The target is an antibiotic biosynthesis monooxygenase from the Terrabacteria group.

Target sequence: MGFRRAPLNDLYTHGRWVVKEGAQEKLRAAWQEFAEWTSENVPGAIPGQARLLEDLDDPRVFYSFGPWESLEAIAAWRANPGFQERIGRIREVLDSVETHTLRTVVAR

Starting nanobody, numbered sequentially along the chain: EVQLVESGGGVVQPGGSLRLSCVASRISYRIKTMAWYRQTPGNQRDWLATIFRGGITVYADSVKGRFTVSRDNAKNTVYLQMNSLRPEDTALYYCRDDIFDYWGQGTLVTVSS

The predicted pose of the binder on its target:
Amino acid sequence: MGFRRAPLNDLYTHGRWVVKEGAQEKLRAAWQEFAEWTSENVPGAIPGQARLLEDLDDPRVFYSFGPWESLEAIAAWRANPGFQERIGRIREVLDSVETHTLRTVVAR
Amino acid sequence: EVQLVESGGGVVQPGGSLRLSCVASRISYRIKTMAWYRQTPGNQRDWLATIFRGGITVYADSVKGRFTVSRDNAKNTVYLQMNSLRPEDTALYYCRDDIFDYWGQGTLVTVSS
């Protein structure tokens, strides 16, 4: 219980991903590659903590989040040509996507 | 179909100022996290600034202190205030939604004496 240090993960990116019918595995594989690329190539991505979560109440909906060191790192990630390539491929298997940039206001 | 329309470009002398606007044309599309880029002939587009949906901003080192991005969500518009302009700021300026890769056609800024 409790915090091990001052909040290590202050900033998160978040996505709500709605896949085309039957495209769940395609999203999983593409998102995994995208997360691995991000961890290896984008300064300020915090490794090992990104998650893609399945909505157990709606089988076509997934939620993601990943922590970041800074807003500058998030902006640089989005500006990276590798981001554009990968998000473009992911969009091909989606009906919709919505993203948010979040700051922790409570942590346990 | 979403169109992003940049405006406000023009010719100014070094040290001058311009304010660029970027408006999204489709009423059902609300601007989210938006970014400004610029491009000179023969080069890749350079990221300049990002404004998050809530109004927080980040800038490239090359424009910090000179450029300010702002947004008016009710008008579905993002602005780029450019001060202390230099000849090397001459470029086509674009706004962009990075998630959906929506680009405008750009607005030309020329800084020359």

All structures and binding outcomes described here are computed estimates, not measurements, and would need experimental confirmation.

The first candidate carries the substitution T33E, in CDR1. In the starting design, T33 makes only slight contact with R78, an arginine on a target helix. The short version for T33E: likely better binding, by a plain margin, so E33 enters the running best. In the model, E33 forms a salt bridge with the target's R78. A negative side chain facing a positive one is a reasonable explanation, since threonine has no charge to offer.

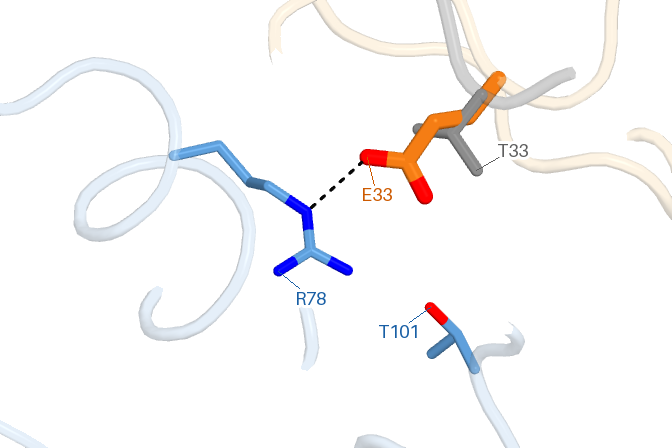
Close-up of T33E, with the old side chain in gray, the new one in orange and the target's R78 and T101 in blue. Each close-up shows one of several predicted models, with close polar atoms joined by dashes; the description keeps to bonds found in a majority of the models.

The next candidate is F52P, in CDR2. F52 lies against the target's L71 and I74, both helical, and T101 on a strand. The interaction made by the F52P variant is predicted to lose a great deal of strength against the running best, which keeps F52. The model gives no reliable placement for P52, so its contacts cannot be read. Proline is much smaller than phenylalanine and lacks its aromatic ring, so a loss of apolar contact is a plausible cause.

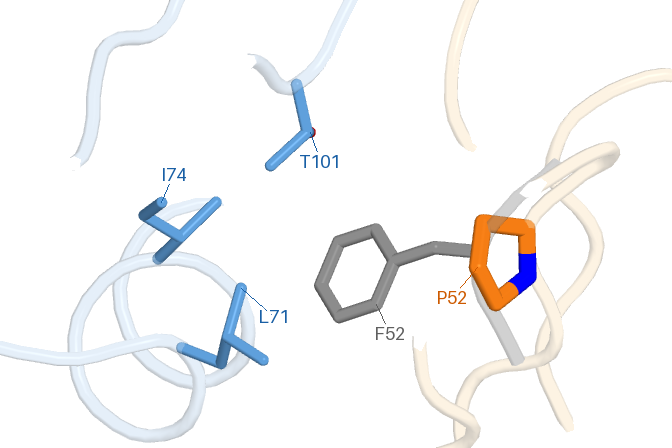
Close-up of F52P with the target's L71, I74 and T101.

Three CDR3 substitutions come together in D98E + F100Y + D101I. In the running best, D98 touches the target's R78 and its backbone hydrogen-bonds to Q84; F100 lies against R91 and V97; D101 has only light contact with Q84 and R91. Variant D98E + F100Y + D101I, predicted target affinity versus the running best: similar. The running best is unchanged. E98 still touches R78 but loses the backbone hydrogen bond, Y100 adds a hydrogen bond to the backbone of V97, and I101 rests on F83 and Q84. Elsewhere, I99 loses its contacts with R78 and F83. Gains and losses may offset one another, but the three effects cannot be separated here.

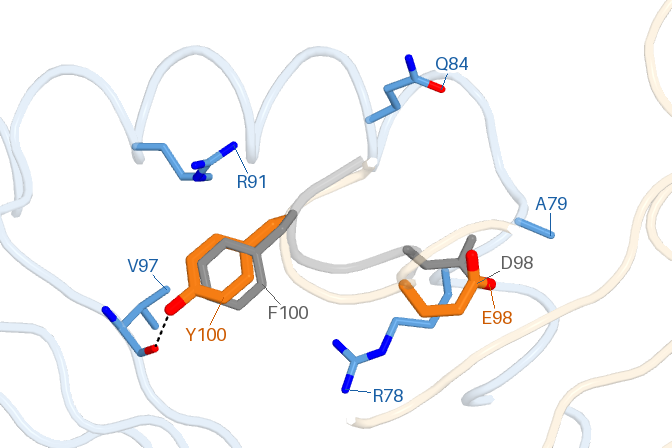
Close-up of D98E and F100Y with the target's R78, A79, Q84, R91 and V97.

F100Y is then tried alone. F100, in CDR3, sits against the target's R91 and V97. Bottom line on F100Y: binding is predicted to be unaffected, and F100 stays in the running best. Y100 keeps both contacts and its hydroxyl allows a hydrogen bond to the backbone of V97. That extra bond brings no predicted gain in this setting, and the contacts do not show why.

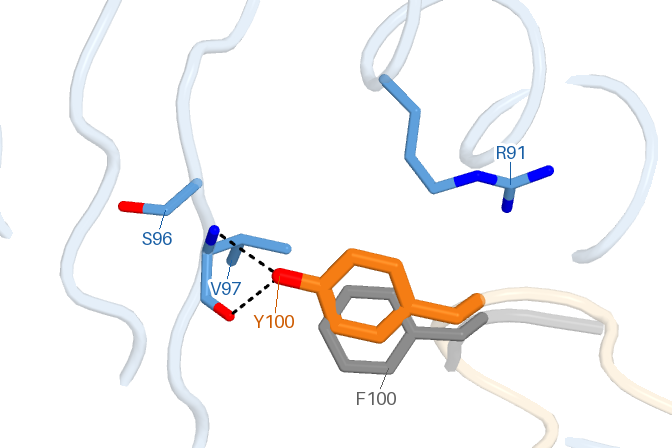
Close-up of F100Y with the target's R91, S96 and V97.

The next substitution is I99Q, also in CDR3. I99 touches the target's R78, F83 and T99, while its backbone hydrogen-bonds to R91. Quick pass on I99Q: it seems, by prediction, to hurt binding badly, and I99 is retained. Q99 keeps the backbone hydrogen bond and gains another with T99, but its contacts with R78 and F83 disappear. The salt bridge between the binder's R53 and the target's E98 is also lost. The likely problem is a polar side chain replacing an apolar one beside F83, a cost that the new hydrogen bond does not repay.

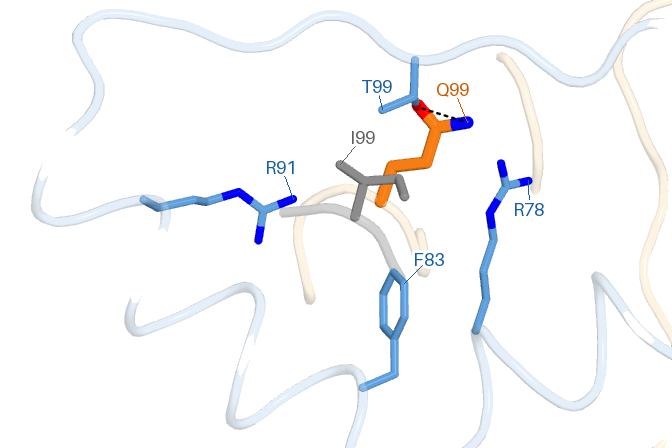
Close-up of I99Q with the target's R78, F83, T99 and R91.

The next candidate joins E33A + M34L + D98E. In the running best, E33 holds its salt bridge with the target's R78, M34 in CDR1 has no steady target contact, and D98 touches R78 while its backbone bonds to Q84. The short version for E33A + M34L + D98E: likely much worse binding. None of the three is carried forward. The model does not place the new side chains reliably. Alanine cannot form the salt bridge made by E33, which may contribute, but the combination does not isolate a cause.

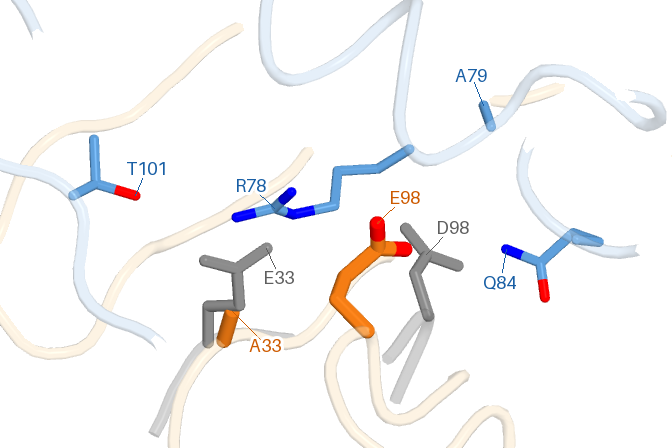
Close-up of E33A and D98E, with the variant laid onto the earlier design's pose, and the target's R78, A79, Q84 and T101.

E33W tests the same CDR1 position by itself, replacing the glutamate paired with the target's R78. The interaction made by the E33W variant is predicted to lose much of its strength against the running best, so E33 remains. W33 still lies against R78, but the salt bridge is gone. Contacts from the binder's F52 to I74 and from its R96 to Q84 are lost as well, as is the salt bridge from R53 to E98. A bulky, uncharged ring probably cannot stand in for the negative charge.

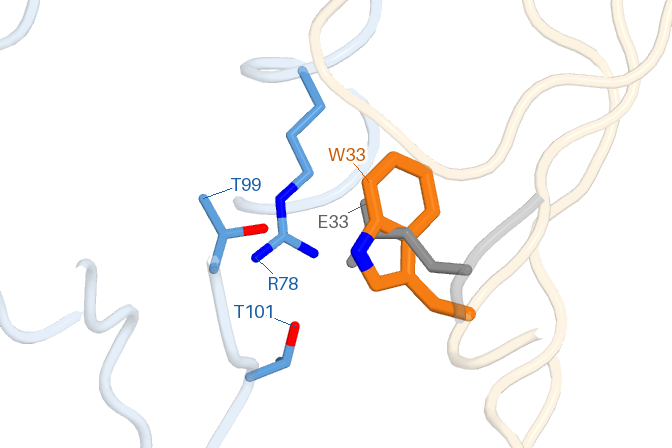
Close-up of E33W with the target's R78, T99 and T101.

I99L returns to the CDR3 position whose isoleucine touches the target's R78, F83 and T99 and bonds through its backbone to R91. Variant I99L, predicted target affinity versus the running best: similar. The running best keeps I99. L99 retains T99 and the backbone hydrogen bond and reaches I87 instead of R78 and F83. A salt bridge between the binder's K32 and the target's E98 is lost. Leucine is as apolar as isoleucine and similar in size, which may be why the exchange is tolerated.

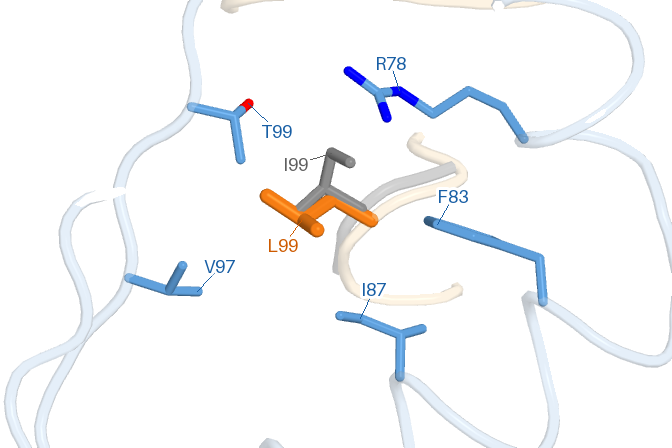
Close-up of I99L with the target's R78, F83, I87, V97 and T99.

The next candidate combines T50A + I56L + I99T. In CDR2, T50 lightly touches the target's A75 and I56 rests on L71; in CDR3, I99 contacts R78, F83 and T99, with its backbone bonded to R91. Bottom line on T50A + I56L + I99T: much poorer binding is predicted, and all three substitutions are dropped. A50 and L56 keep the contacts of the residues they replace. T99 of the binder keeps only the backbone hydrogen bond to R91. The smaller, more polar threonine is a plausible weak point, though the set does not prove it.

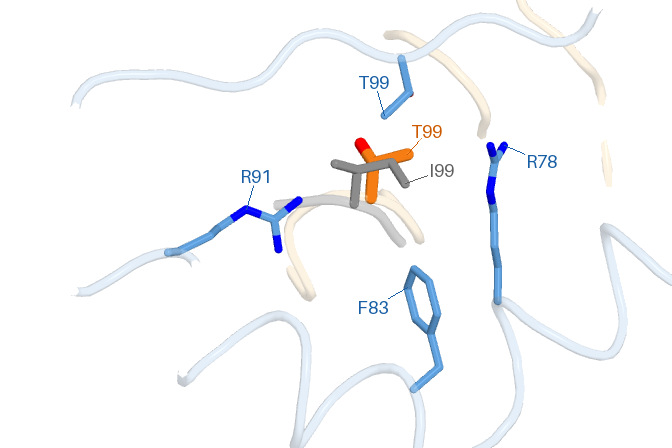
Close-up of I99T with the target's R78, F83, R91 and T99.

E33P again replaces the CDR1 glutamate that forms the salt bridge with the target's R78. Quick pass on E33P: it seems, by prediction, to hurt binding severely. E33 stays. P33 has only faint contact with R78, although the binder's R96 gains a hydrogen bond to the backbone of that residue. Other losses include the salt bridge from R53 to E98 and the contact from I99 to F83. Proline carries no charge to pair with R78, which probably accounts for part of the drop.

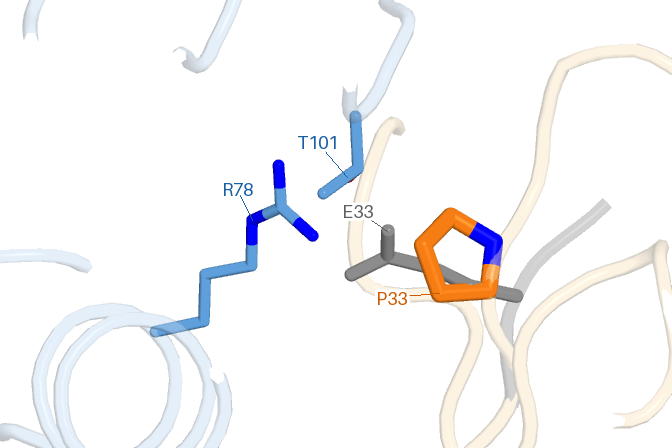
Close-up of E33P with the target's R78 and T101.

R96L concerns the start of the CDR3 contact region, where the binder's R96 both touches and hydrogen-bonds to the target's Q84. The short version for R96L: likely far worse binding, so R96 is kept. L96 has no steady contact with the target. The salt bridge from R53 to E98 and the backbone hydrogen bond from I99 to R91 also vanish. Leucine's side chain cannot hydrogen-bond to the polar Q84, a likely reason for the loss.

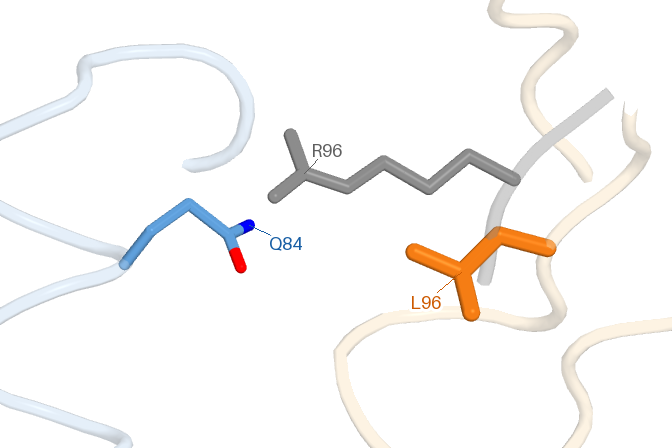
Close-up of R96L with the target's Q84.

V58E is in CDR2, where V58 lies against the target's L71 and E72, neighbors on a helix. The interaction made by the V58E variant is predicted to lose strength heavily against the running best, and V58 is retained. The model offers no dependable position for E58. A second negative charge close to E72 would be expected to repel it, which may explain the result.

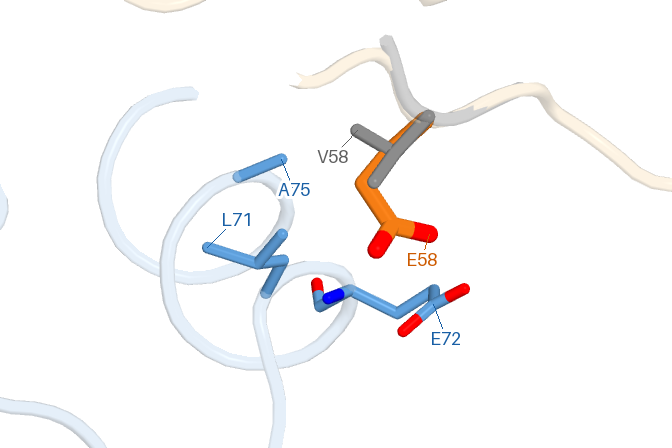
Close-up of V58E, with the variant laid onto the earlier design's pose, and the target's L71, E72 and A75.

E33L + I56L + D101E spans three loops. E33 holds its salt bridge with the target's R78, I56 touches L71, and D101 lightly contacts Q84 and R91. Variant E33L + I56L + D101E, predicted target affinity versus the running best: much lower. Nothing is carried forward. E101 forms a new salt bridge with R91, and L56 stays on L71, but L33 has only slight contact with R78 and T101. Losing the charge at position 33 may outweigh the charge pair gained at position 101, though the substitutions are not tested separately here.

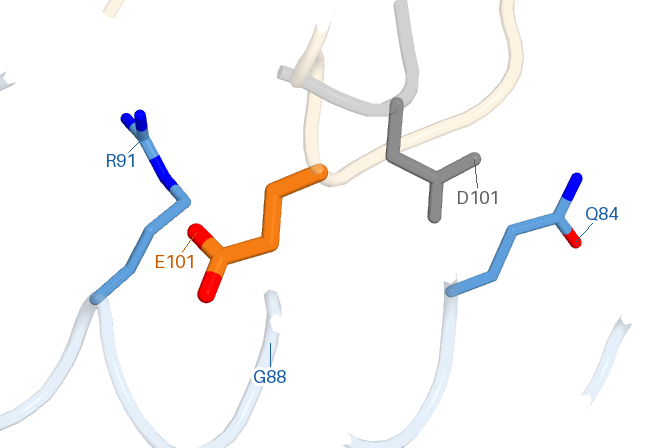
Close-up of D101E with the target's Q84, G88 and R91.

F100L changes the CDR3 phenylalanine that lies against the target's R91 and V97. Bottom line on F100L: binding is predicted to be unaffected, and F100 remains in the running best. L100 touches R91 and V97 only lightly. The binder's D101 gains a salt bridge with R91, while K32 loses its own with E98. The new charge pair may compensate for the smaller, nonaromatic side chain.

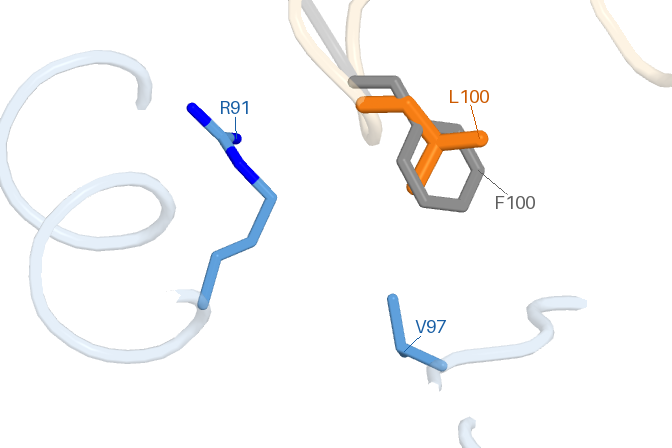
Close-up of F100L with the target's R91 and V97.

I56N replaces the CDR2 isoleucine that rests on the target's L71. Quick pass on I56N: it seems, by prediction, to help binding by a plain margin, and N56 joins E33 in the running best. N56 still touches L71. Nearby, the binder's E33 gains further contact with R78 and R53 gains contact with H100, while K32 loses its salt bridge with E98. The contacts at position 56 itself barely change, so they do not explain the gain.

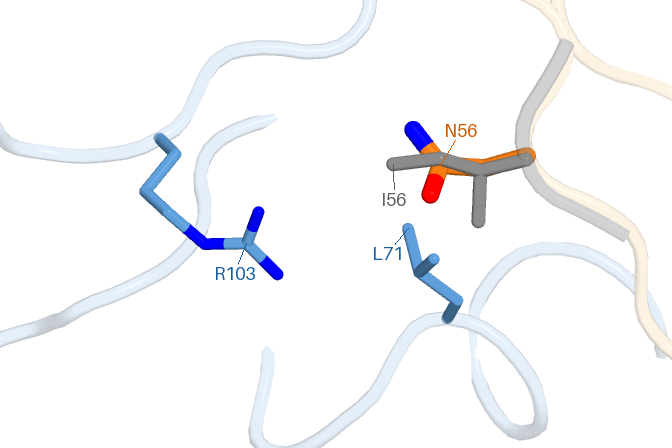
Close-up of I56N with the target's L71 and R103.

The next candidate is K32P + D98E + F100Y, on the background that now holds E33 and N56. K32, in CDR1, has no steady target contact; D98 touches the target's R78; F100 lies against R91 and V97. The short version for K32P + D98E + F100Y: likely better binding, again by a plain margin, and all three enter the running best. P32 still has no steady contact. E98 keeps R78 and its backbone bonds to Q84, while Y100 adds a hydrogen bond to the backbone of V97. The added hydrogen bonds may help, but the gain belongs to the set and cannot be assigned to one member.

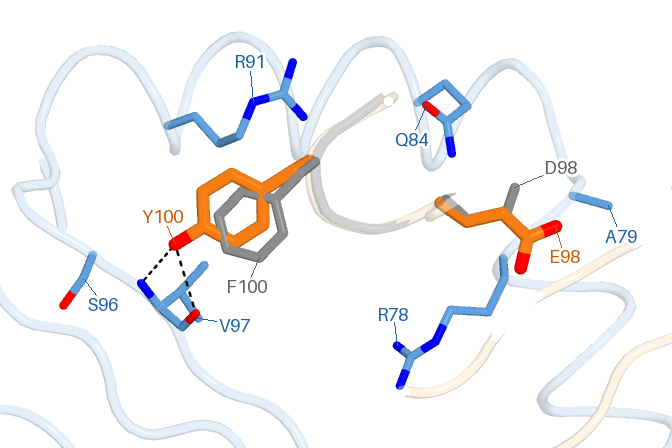
Close-up of D98E and F100Y with the target's R78, A79, Q84, R91, S96 and V97.

Y100W tests the new CDR3 tyrosine, which touches the target's R91 and V97 and hydrogen-bonds to the backbone of V97. The interaction made by the Y100W variant is predicted to keep the strength of the running best, which retains Y100. W100 loses that hydrogen bond but touches S96 as well as R91 and V97. The larger aromatic surface may make up for the lost bond.

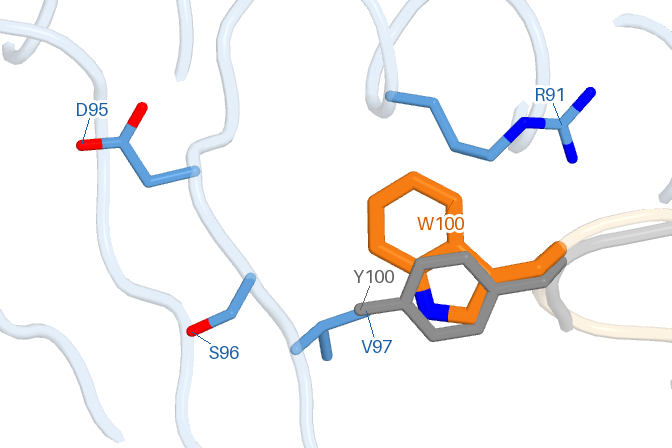
Close-up of Y100W with the target's R91, D95, S96 and V97.

The overall best design therefore carries K32P + T33E + I56N + D98E + F100Y, and its binding is predicted to be far better than that of the starting design.

Final nanobody sequence: EVQLVESGGGVVQPGGSLRLSCVASRISYRIPEMAWYRQTPGNQRDWLATIFRGGNTVYADSVKGRFTVSRDNAKNTVYLQMNSLRPEDTALYYCRDEIYDYWGQGTLVTVSS

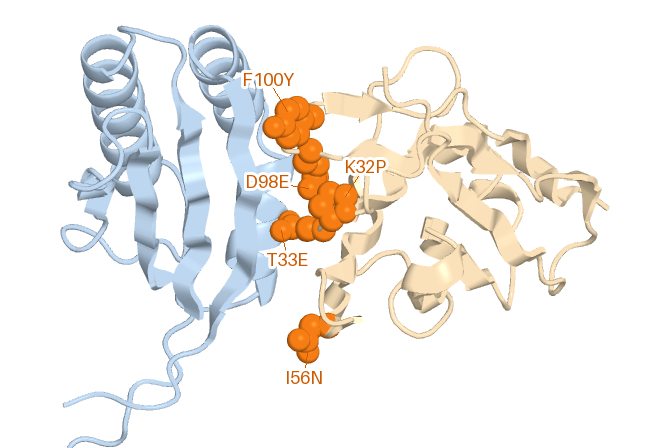
The whole final complex, with the target in pale blue, the binder in pale orange and the side chains that differ from the start as orange spheres.

Taken together, the predictions favor a binder that meets this target with a few well-matched side chains. Position 33 wants a negative charge opposite the target's R78: tryptophan and proline each fail there alone, and alanine and leucine appear only in combinations that fail. Position 99 wants a medium-sized apolar side chain. Isoleucine and leucine are predicted to be equivalent, glutamine is far worse, and threonine is doubtful because it is tried only alongside other changes.

In CDR2, the predictions favor keeping F52 against L71, I74 and T101, and V58 beside L71 and E72; proline at 52 and a negative charge at 58 are best avoided. Asparagine is favored over isoleucine at 56, for reasons the contacts leave open. In CDR3, R96 should stay to meet Q84, since leucine there is predicted to be costly. Position 100 is forgiving: phenylalanine, tyrosine and leucine score alike in one background, as do tyrosine and tryptophan in a later one. Glutamate at 98 and proline at 32 belong to a favorable set, but their separate contributions remain unknown.